Researcher: The target is L-rhamnose mutarotase from Shouchella clausii: MIRKATVMKVYKDKYDDYKQRHDKLWPEMAEMLKAHGVHHYSIFLLEETGQLFAYLLVEDEDSFSEVAKTEICQKWWAYMAPLMETNDDLSPVSHDLKEVFYLA

The starting antibody Fv is: VH: EVQLVQSGAEVKKPGSSVKVSCKASGGTYIDLAASWVRQAPGQGLEWMGVIILIFDATDYAQKFQGRVTITADESTSTAYMELSSLRSEDTAVYYCARLVFIPGEGSVTYWGQGTLVTVSS VL: NFMLTQPHSVSESPGKTVTISCTRSSGSITSNFVQWYQQRPGSAPTTVIYRNDERPSGVPDRFSGSIDSSSNSASLTISGLKTEDEADYYCQSYDSSLRAAVFGGGTKLTVL

Folding the sequences together gives this model.
Amino acid sequence: MIRKATVMKVYKDKYDDYKQRHDKLWPEMAEMLKAHGVHHYSIFLLEETGQLFAYLLVEDEDSFSEVAKTEICQKWWAYMAPLMETNDDLSPVSHDLKEVFYLA
Amino acid sequence: EVQLVQSGAEVKKPGSSVKVSCKASGGTYIDLAASWVRQAPGQGLEWMGVIILIFDATDYAQKFQGRVTITADESTSTAYMELSSLRSEDTAVYYCARLVFIPGEGSVTYWGQGTLVTVSS
Amino acid sequence: NFMLTQPHSVSESPGKTVTISCTRSSGSITSNFVQWYQQRPGSAPTTVIYRNDERPSGVPDRFSGSIDSSSNSASLTISGLKTEDEADYYCQSYDSSLRAAVFGGGTKLTVL
Repeated sequence: MIRKATVMKVYKDKYDDYKQRHDKLWPEMAEMLKAHGVHHYSIFLLEETGQLFAYLLVEDEDSFSEVAKTEICQKWWAYMAPLMETNDDLSPVSHDLKEVFYLA
Repeated sequence: EVQLVQSGAEVKKPGSSVKVSCKASGGTYIDLAASWVRQAPGQGLEWMGVIILIFDATDYAQKFQGRVTITADESTSTAYMELSSLRSEDTAVYYCARLVFIPGEGSVTYWGQGTLVTVSS
Repeated sequence: NFMLTQPHSVSESPGKTVTISCTRSSGSITSNFVQWYQQRPGSAPTTVIYRNDERPSGVPDRFSGSIDSSSNSASLTISGLKTEDEADYYCQSYDSSLRAAVFGGGTKLTVL
């Protein structure tokens, strides 16, 4: 499986709401992620900056690239958009992180 | 293909309000957001605000905060922009710009035909 | 917040190539996607480029978008110019801290 990490940003007055919405992740969103081969999806918040560090495993890059093309992902992004930095298409502003160390 | 049709031109007096509509129809798409952009005569495009349609969350340009209200009616696929306390400098063409998602393709902005609002005493 | 600066006008002959620049005043051009809109005289804008370099269905491949981080700018390139390309062109980006769209001032393209 392929290891992926990204960084995003939540607005500082929205930390609790961000967590609460993920605690109640829509079942259809969870099923879509699993169907696209996503595993071990964790998001960590650095409270000093609002940075959200996502880590996940993917089975296949091509299948993962289709996540954004689903209706449920687009609805989830629109639902989360008021809490965090997005592009004007409502996708999260995100930066891919370079893996610099791995210990199996 | 998605088609956006706006309400007709209006002539208004200073101090009044205007409400412009923008109805989306045609094609297969998911309607994500509706923005309003105006263009004064001979000028460029000026963003006014947006509504995120799934949960009616709004953001307004600071210049228009307190004077603009953007709403939507999901049942008719219609977005609205109301601008209050009109002044002569509000004379412009008002465009709706809709962010739509086409399954399998992506998110693209489509524009309405524009609505001329003239504010004169 | 930031501004997007475009040349006021550009001109070029039919069949040639023109590039229209869009320079971001503060922060990185790569922080948010850049869109390009075409507005013919008396008409509404239409999207010709979104997400920096993608074309909507129906836009000819002679329209292309690019990003240059070193000059902090975006560019719209139109090859094989046609007289129908004569229009105003606007770049647009997004300030995610203000939650506001930002438009460039527009560029008038004349095809001589």

Modeller: All structures and changes in binding discussed here are computed predictions, unconfirmed by measurement.

Researcher: With each chain numbered sequentially, the first trial is light-chain Tyr94Arg. How does it fare?

Modeller: It comes out slightly ahead in the prediction and becomes the baseline. Tyrosine rests against the target's loop residues Thr86, Asn87 and Asp88. Arginine keeps the latter two contacts and hydrogen-bonds to the Thr86 backbone, which may explain the gain.

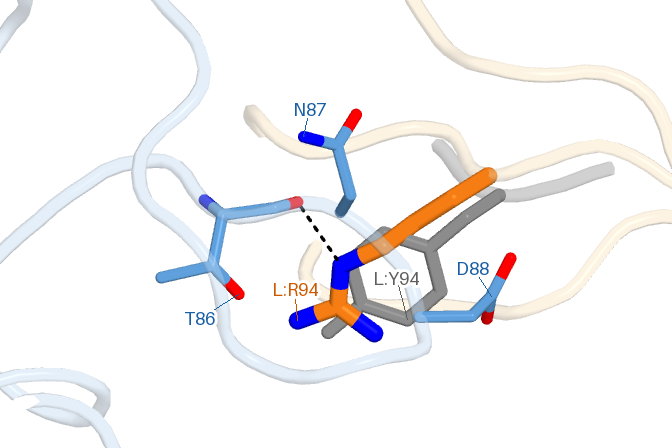
Light-chain Tyr94Arg, with the old side chain gray, the new one orange, and target Thr86, Asn87 and Asp88 blue. These views use one predicted model apiece and draw its polar contacts as dashes; the text goes by what most predictions agree on, which may be fewer bonds.

Researcher: What about heavy-chain Tyr29Ser?

Modeller: Predicted affinity is about the same, so the baseline stays. Neither side chain makes steady contact with the target from this CDR-H1 position.

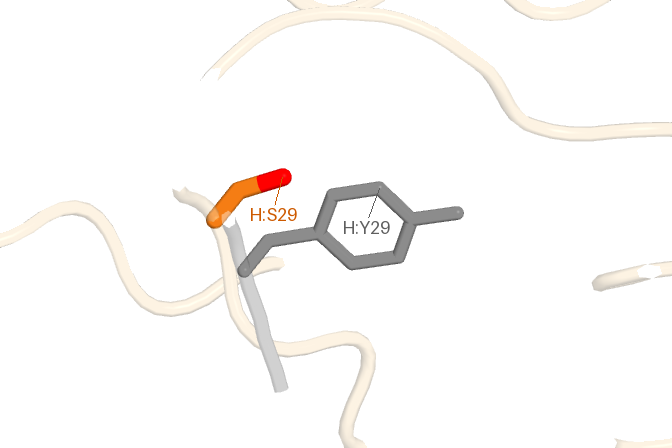
Heavy-chain Tyr29Ser, with no target residue close enough to draw.

Researcher: And light-chain Arg94His?

Modeller: Predicted affinity is lower, so arginine stays. Histidine still touches target Asn87 and Asp88 but loses the Thr86 backbone bond, while light-chain Gln92 loses its bond to Asp88. Arginine and tyrosine both reach Thr86, so length may matter.

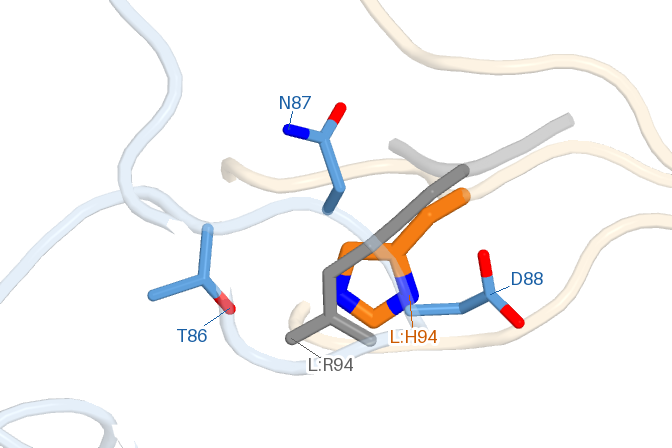
Light-chain Arg94His beside target Thr86, Asn87 and Asp88.

Researcher: Next come heavy-chain Ile52Arg and Phe55Ser with light-chain Phe33Pro and Arg99Lys.

Modeller: Together they are predicted to be severely damaging. In CDR-L3, lysine still touches target Tyr11 but lacks arginine's hydrogen bonds to Tyr11 and the Ala81 backbone, and its contact with Pro82. The CDR-H2 positions give up target Ala78 and Tyr79. No single substitution can be blamed.

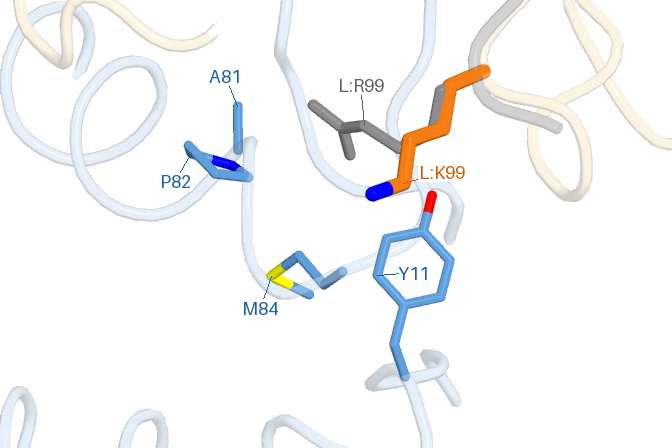
Light-chain Arg99Lys beside target Tyr11, Ala81, Pro82 and Met84.

Researcher: What do heavy-chain Phe55Tyr, Ala57Arg, Leu99Lys and Phe101Asn do?

Modeller: They come out far behind in the prediction. The old residues cover target Tyr79, Pro82, Leu90 and the region around Gln74, so replacing them with polar or charged groups may disrupt nonpolar packing. The antibody's placement is too uncertain to describe new contacts.

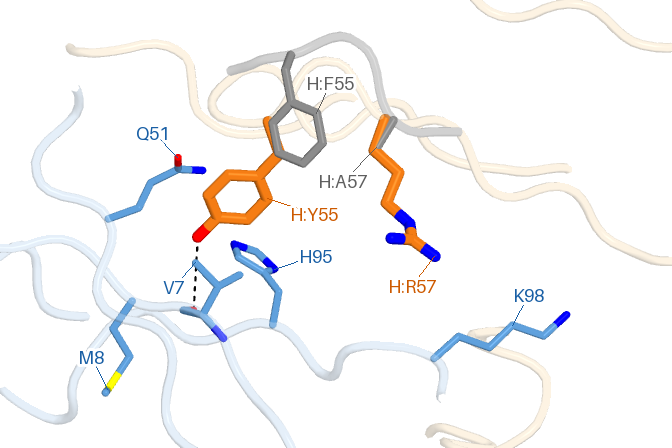
Heavy-chain Phe55Tyr and Ala57Arg, with the old binder overlaid on the new pose near target Val7, Met8, Gln51, His95 and Lys98.

Researcher: How about heavy-chain Ser107Pro with light-chain Ser97Lys?

Modeller: The pair is predicted to be tolerated, without displacing the baseline. Proline settles against target Asp89, which serine only grazes, and light-chain position 97 remains at the fringe of target Tyr11 and Glu85.

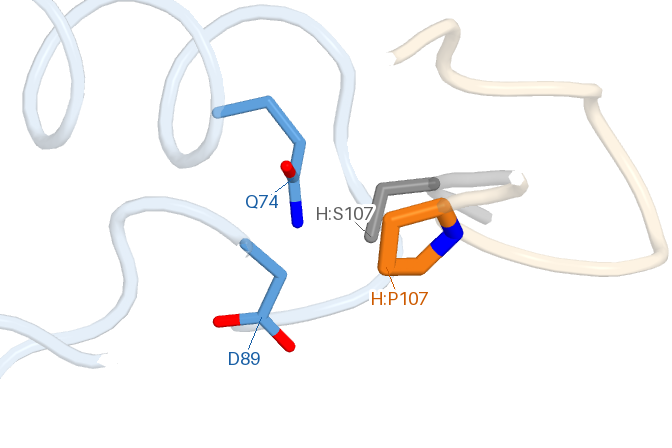
Heavy-chain Ser107Pro beside target Gln74 and Asp89.

Researcher: And heavy-chain Ile30Thr, Ala57Ser and Ile102Glu with light-chain Arg94Tyr?

Modeller: They come out level in the prediction and are not kept. On the heavy chain, Thr30 hydrogen-bonds to target Glu71, Ser57 still meets target Pro82, and position 102 has no steady partner. The returning tyrosine loses the bond to target Thr86, a small cost that the other substitutions might mask.

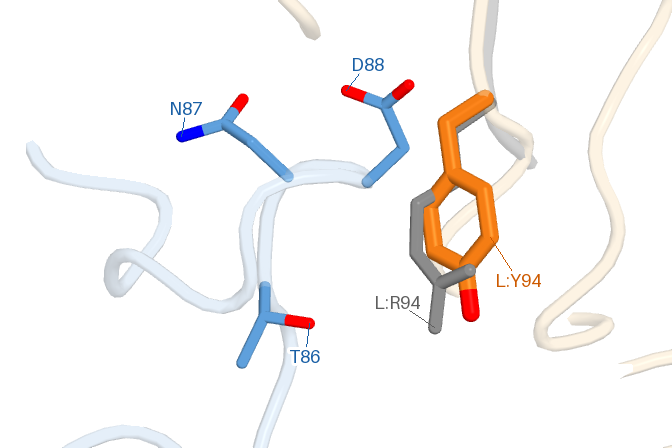
Light-chain Arg94Tyr beside target Thr86, Asn87 and Asp88.

Researcher: What does light-chain Arg94Ser do alone?

Modeller: It falls behind in the prediction. Serine hydrogen-bonds to target Asp88 but loses the Thr86 backbone bond and the packing along the loop. Like histidine, it may be too short for this site.

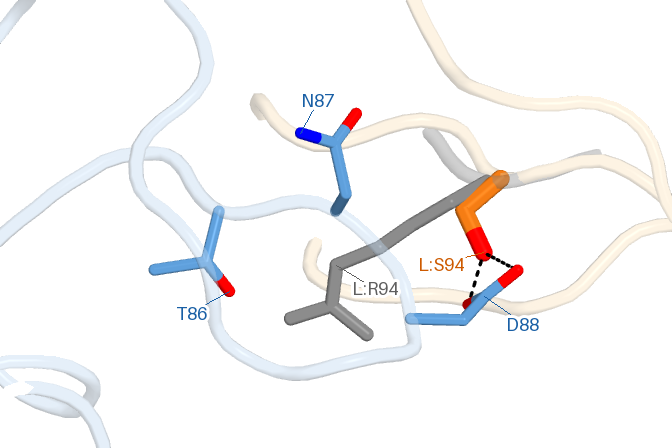
Light-chain Arg94Ser beside target Thr86, Asn87 and Asp88.

Researcher: The next trial pairs heavy-chain Phe55Thr with light-chain Ala101Arg.

Modeller: Predicted affinity is higher, and both enter the baseline. Where alanine hardly reaches target Asp88, the new CDR-L3 arginine forms a salt bridge, and light-chain Arg94 gains one too. Threonine keeps the contact with target Tyr79, now shared by heavy-chain Ile54. Charge pairing is a plausible cause, though neither substitution is tested alone.

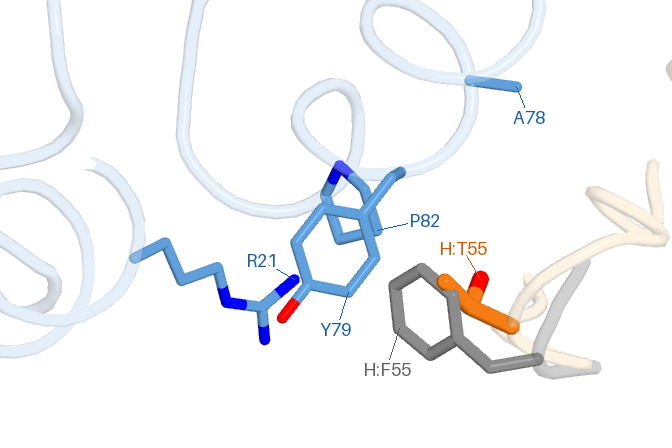
Heavy-chain Phe55Thr beside target Arg21, Ala78, Tyr79 and Pro82.

Researcher: What about heavy-chain Phe101Tyr with light-chain Ser97Lys?

Modeller: Predicted affinity hardly moves, and the baseline stands. Tyrosine preserves the ring's packing against target Lys69, Thr70, Glu71 and Gln74. It adds hydrogen bonds to the Lys69 and Glu71 backbone, perhaps only repaying the cost of taking its hydroxyl out of water. The new lysine stays peripheral.

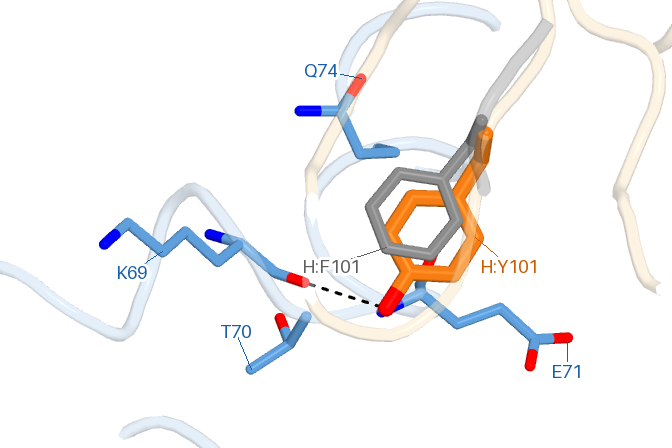
Heavy-chain Phe101Tyr beside target Lys69, Thr70, Glu71 and Gln74.

Researcher: And heavy-chain Phe101Tyr, Gly106Phe and Ser107Pro with light-chain Ser97Lys?

Modeller: This set is predicted to be advantageous, and all four join the baseline. In CDR-H3, Phe106 lies against target Ala68 and Lys69, where glycine has no steady contact. Tyr101 makes its backbone bonds again, and Pro107 trades a hydrogen bond to target Gln74 for packing. The other three substitutions are neutral in earlier trials, which points toward the added ring, but a joint effect remains possible.

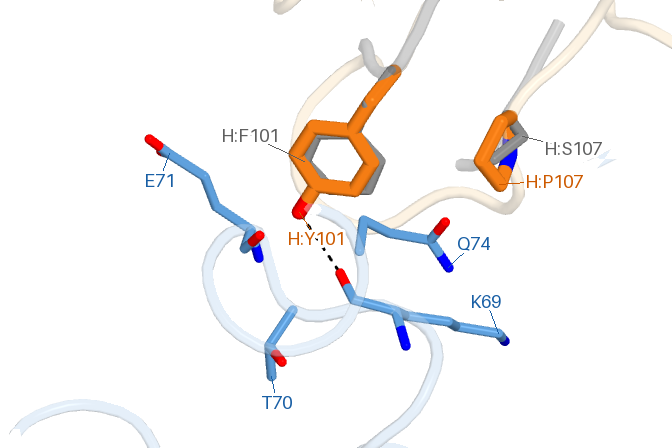
Heavy-chain Phe101Tyr and Ser107Pro beside target Lys69, Thr70, Glu71 and Gln74.

Researcher: Next are heavy-chain Leu32Asp and Tyr101Arg with light-chain Ser31Leu and Phe33His.

Modeller: They lower predicted affinity. Arginine touches target Lys75 and abandons the tyrosine's patch from Lys69 to Gln74, while aspartate meets target Ala78 instead of Gln74. On the light chain, His33 loses target Asp89 and Leu31 remains marginal. Lost aromatic packing could contribute, although the effects cannot be separated.

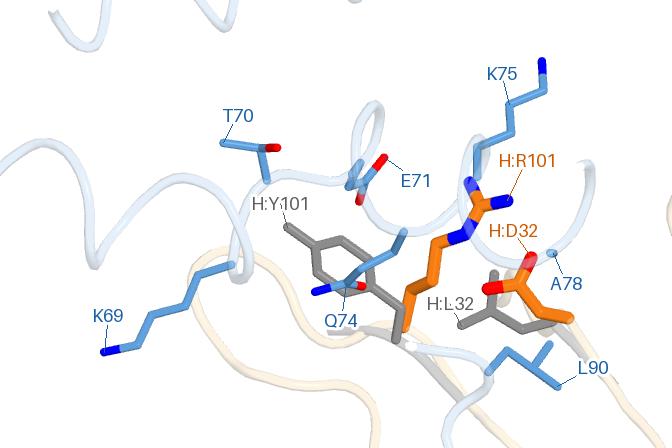
Heavy-chain Tyr101Arg and Leu32Asp with target residues including Lys69, Gln74, Lys75 and Ala78.

Researcher: What happens with heavy-chain Tyr101Phe alone?

Modeller: It is predicted to be tolerated, and the baseline keeps tyrosine. Phenylalanine covers the same patch without the hydrogen bonds to target Lys69 and Glu71, suggesting that the ring matters more than the hydroxyl. A new backbone bond between heavy-chain Gly104 and target Lys69 may also compensate.

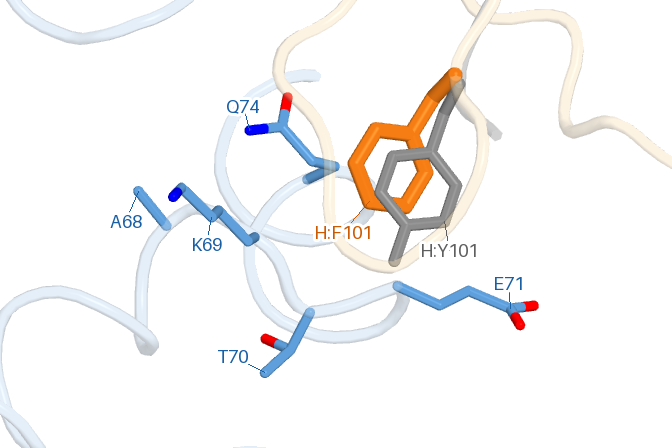
Heavy-chain Tyr101Phe beside target Ala68, Lys69, Thr70, Glu71 and Gln74.

Researcher: How do heavy-chain Leu32His, Tyr101His and Phe106Trp fare with light-chain Asn32Gln?

Modeller: They come out behind in the prediction. On the heavy chain, His101 keeps target Gln74 and the Lys69 backbone bond but loses Thr70 and Glu71. Trp106 exchanges target Lys69 for Trp77, and His32 adds target Lys75. Light-chain Gln32 bonds to the target's Thr86 backbone, while its neighbour Phe33 loses contacts. The lost packing may outweigh these additions.

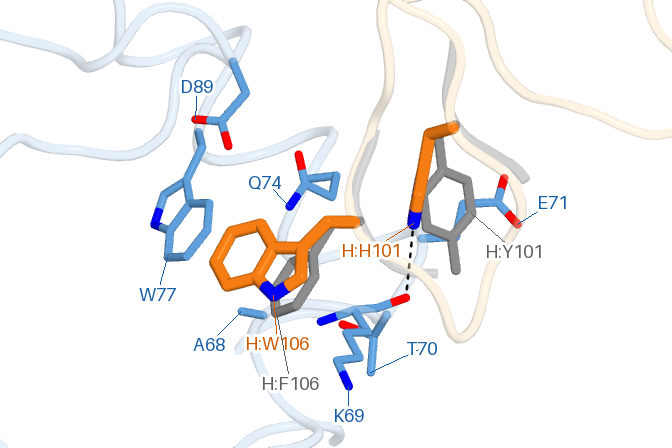
Heavy-chain Tyr101His and Phe106Trp with target residues including Ala68, Lys69, Gln74 and Trp77.

Researcher: And heavy-chain Glu105Lys with light-chain Lys97Ser?

Modeller: Predicted affinity is essentially unchanged, so neither is kept. Heavy-chain position 105 only brushes target Lys69 with either charge, and light-chain position 97 goes from faint contact to nothing steady. Both seem too peripheral for charge to matter much.

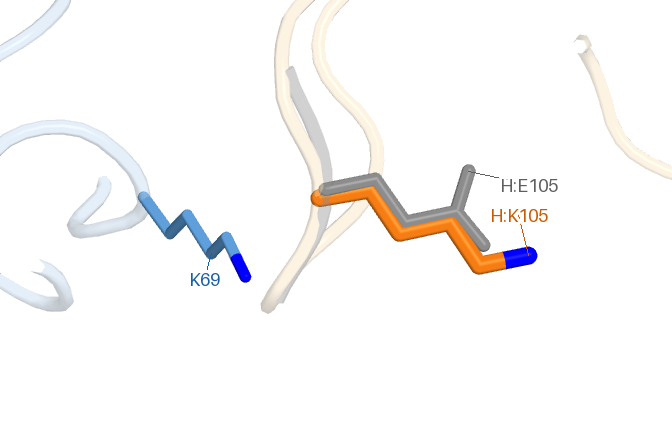
Heavy-chain Glu105Lys beside target Lys69.

Researcher: What about heavy-chain Ile30Thr and Pro107Ser?

Modeller: They draw level in the prediction, leaving the baseline in place. Threonine hydrogen-bonds to target Glu71 and leaves Lys75, while serine hydrogen-bonds to target Gln74. Each exchanges packing for a polar contact, apparently an even trade overall.

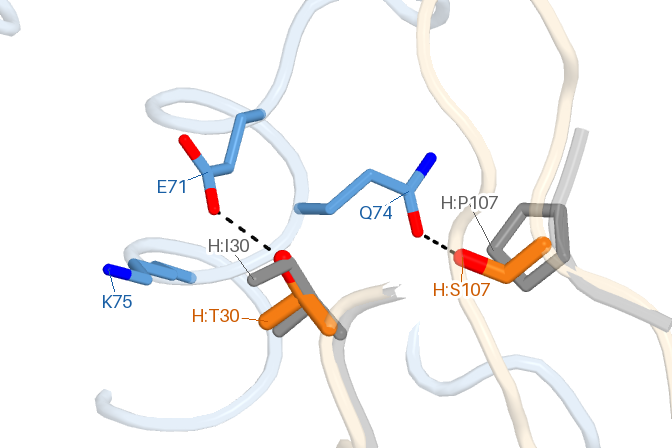
Heavy-chain Ile30Thr and Pro107Ser beside target Glu71, Gln74 and Lys75.

Researcher: Next come heavy-chain Thr55Gly, Tyr101Phe and Glu105Lys with light-chain Lys97Ser.

Modeller: The combination is predicted to be tolerated, and the baseline holds. Glycine gives up target Tyr79, suggesting that threonine's contact is dispensable. Phenylalanine preserves the ring packing, and the other two positions stay at the edge.

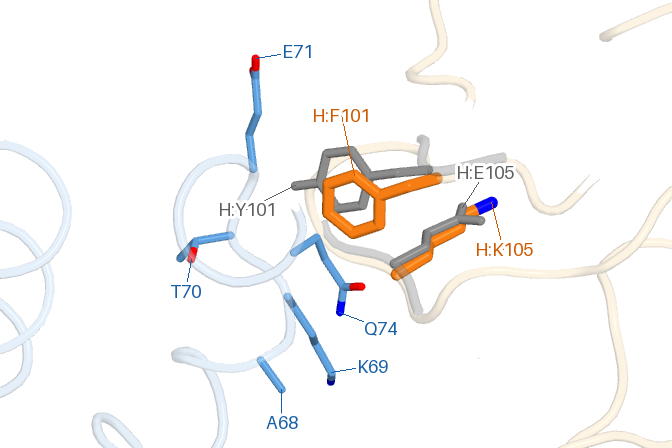
Heavy-chain Tyr101Phe and Glu105Lys beside target Ala68, Lys69, Thr70, Glu71 and Gln74.

Researcher: And heavy-chain Tyr101Trp and Pro107Asn with light-chain Arg99Ile and Arg101His?

Modeller: Predicted affinity is far lower. Isoleucine cannot make arginine's hydrogen bonds to target Tyr11 and Ala81, and histidine replaces the salt bridge to target Asp88 with a hydrogen bond. Tryptophan retains the ring packing, and asparagine bonds to target Gln74 and Asp89. Suspicion therefore falls on the lost arginines, though neither is isolated.

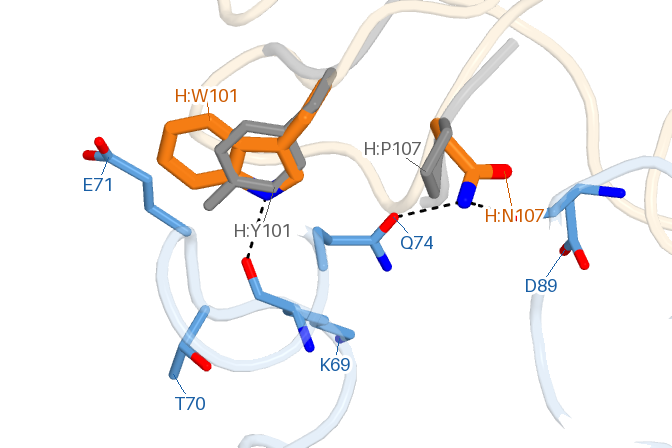
Heavy-chain Tyr101Trp and Pro107Asn beside target Lys69, Thr70, Glu71, Gln74 and Asp89.

Researcher: Which design is best overall?

Modeller: The baseline from the eleventh trial, which comes out far ahead of the start in the prediction. It carries heavy-chain Phe55Thr, Phe101Tyr, Gly106Phe and Ser107Pro, with light-chain Tyr94Arg, Ser97Lys and Ala101Arg.

Its sequence is: VH: EVQLVQSGAEVKKPGSSVKVSCKASGGTYIDLAASWVRQAPGQGLEWMGVIILITDATDYAQKFQGRVTITADESTSTAYMELSSLRSEDTAVYYCARLVYIPGEFPVTYWGQGTLVTVSS VL: NFMLTQPHSVSESPGKTVTISCTRSSGSITSNFVQWYQQRPGSAPTTVIYRNDERPSGVPDRFSGSIDSSSNSASLTISGLKTEDEADYYCQSRDSKLRARVFGGGTKLTVL

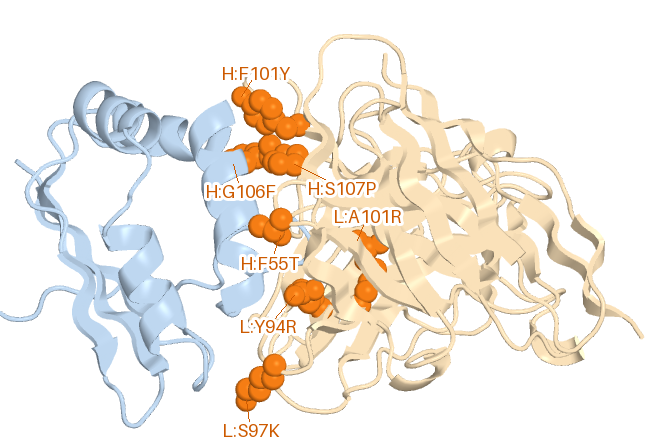
The final complex, with the target pale blue, the binder pale orange and side chains that differ from the start as orange spheres.

Researcher: What does this target want from a binder?

Modeller: The predictions favor long, positive side chains facing the target's acidic loop. Light-chain Arg101 pairs with target Asp88, light-chain Arg51 with target Asp89, and light-chain Arg94 reaches the target's Thr86 backbone. Nearby, light-chain Arg99 bonds to target Tyr11 and Ala81. Position 94 has the cleanest evidence, with arginine slightly ahead of tyrosine and plainly ahead of histidine or serine.

On the heavy chain, they favor packing along the helical surface: phenylalanine or tyrosine at 101, probably phenylalanine at 106, and nonpolar Ile52, Ile54 and Leu99 retained around target Ala78 and Leu90. Heavy-chain positions 29, 30, 55, 105 and 107 and light-chain position 97 appear more permissive.

They disfavor short side chains at light-chain 94 and, on the evidence of combined substitutions, removing the CDR-L3 arginines or putting charged or smaller polar residues into the heavy chain's main packing sites. Extra hydrogen bonds alone do not reliably raise predicted affinity.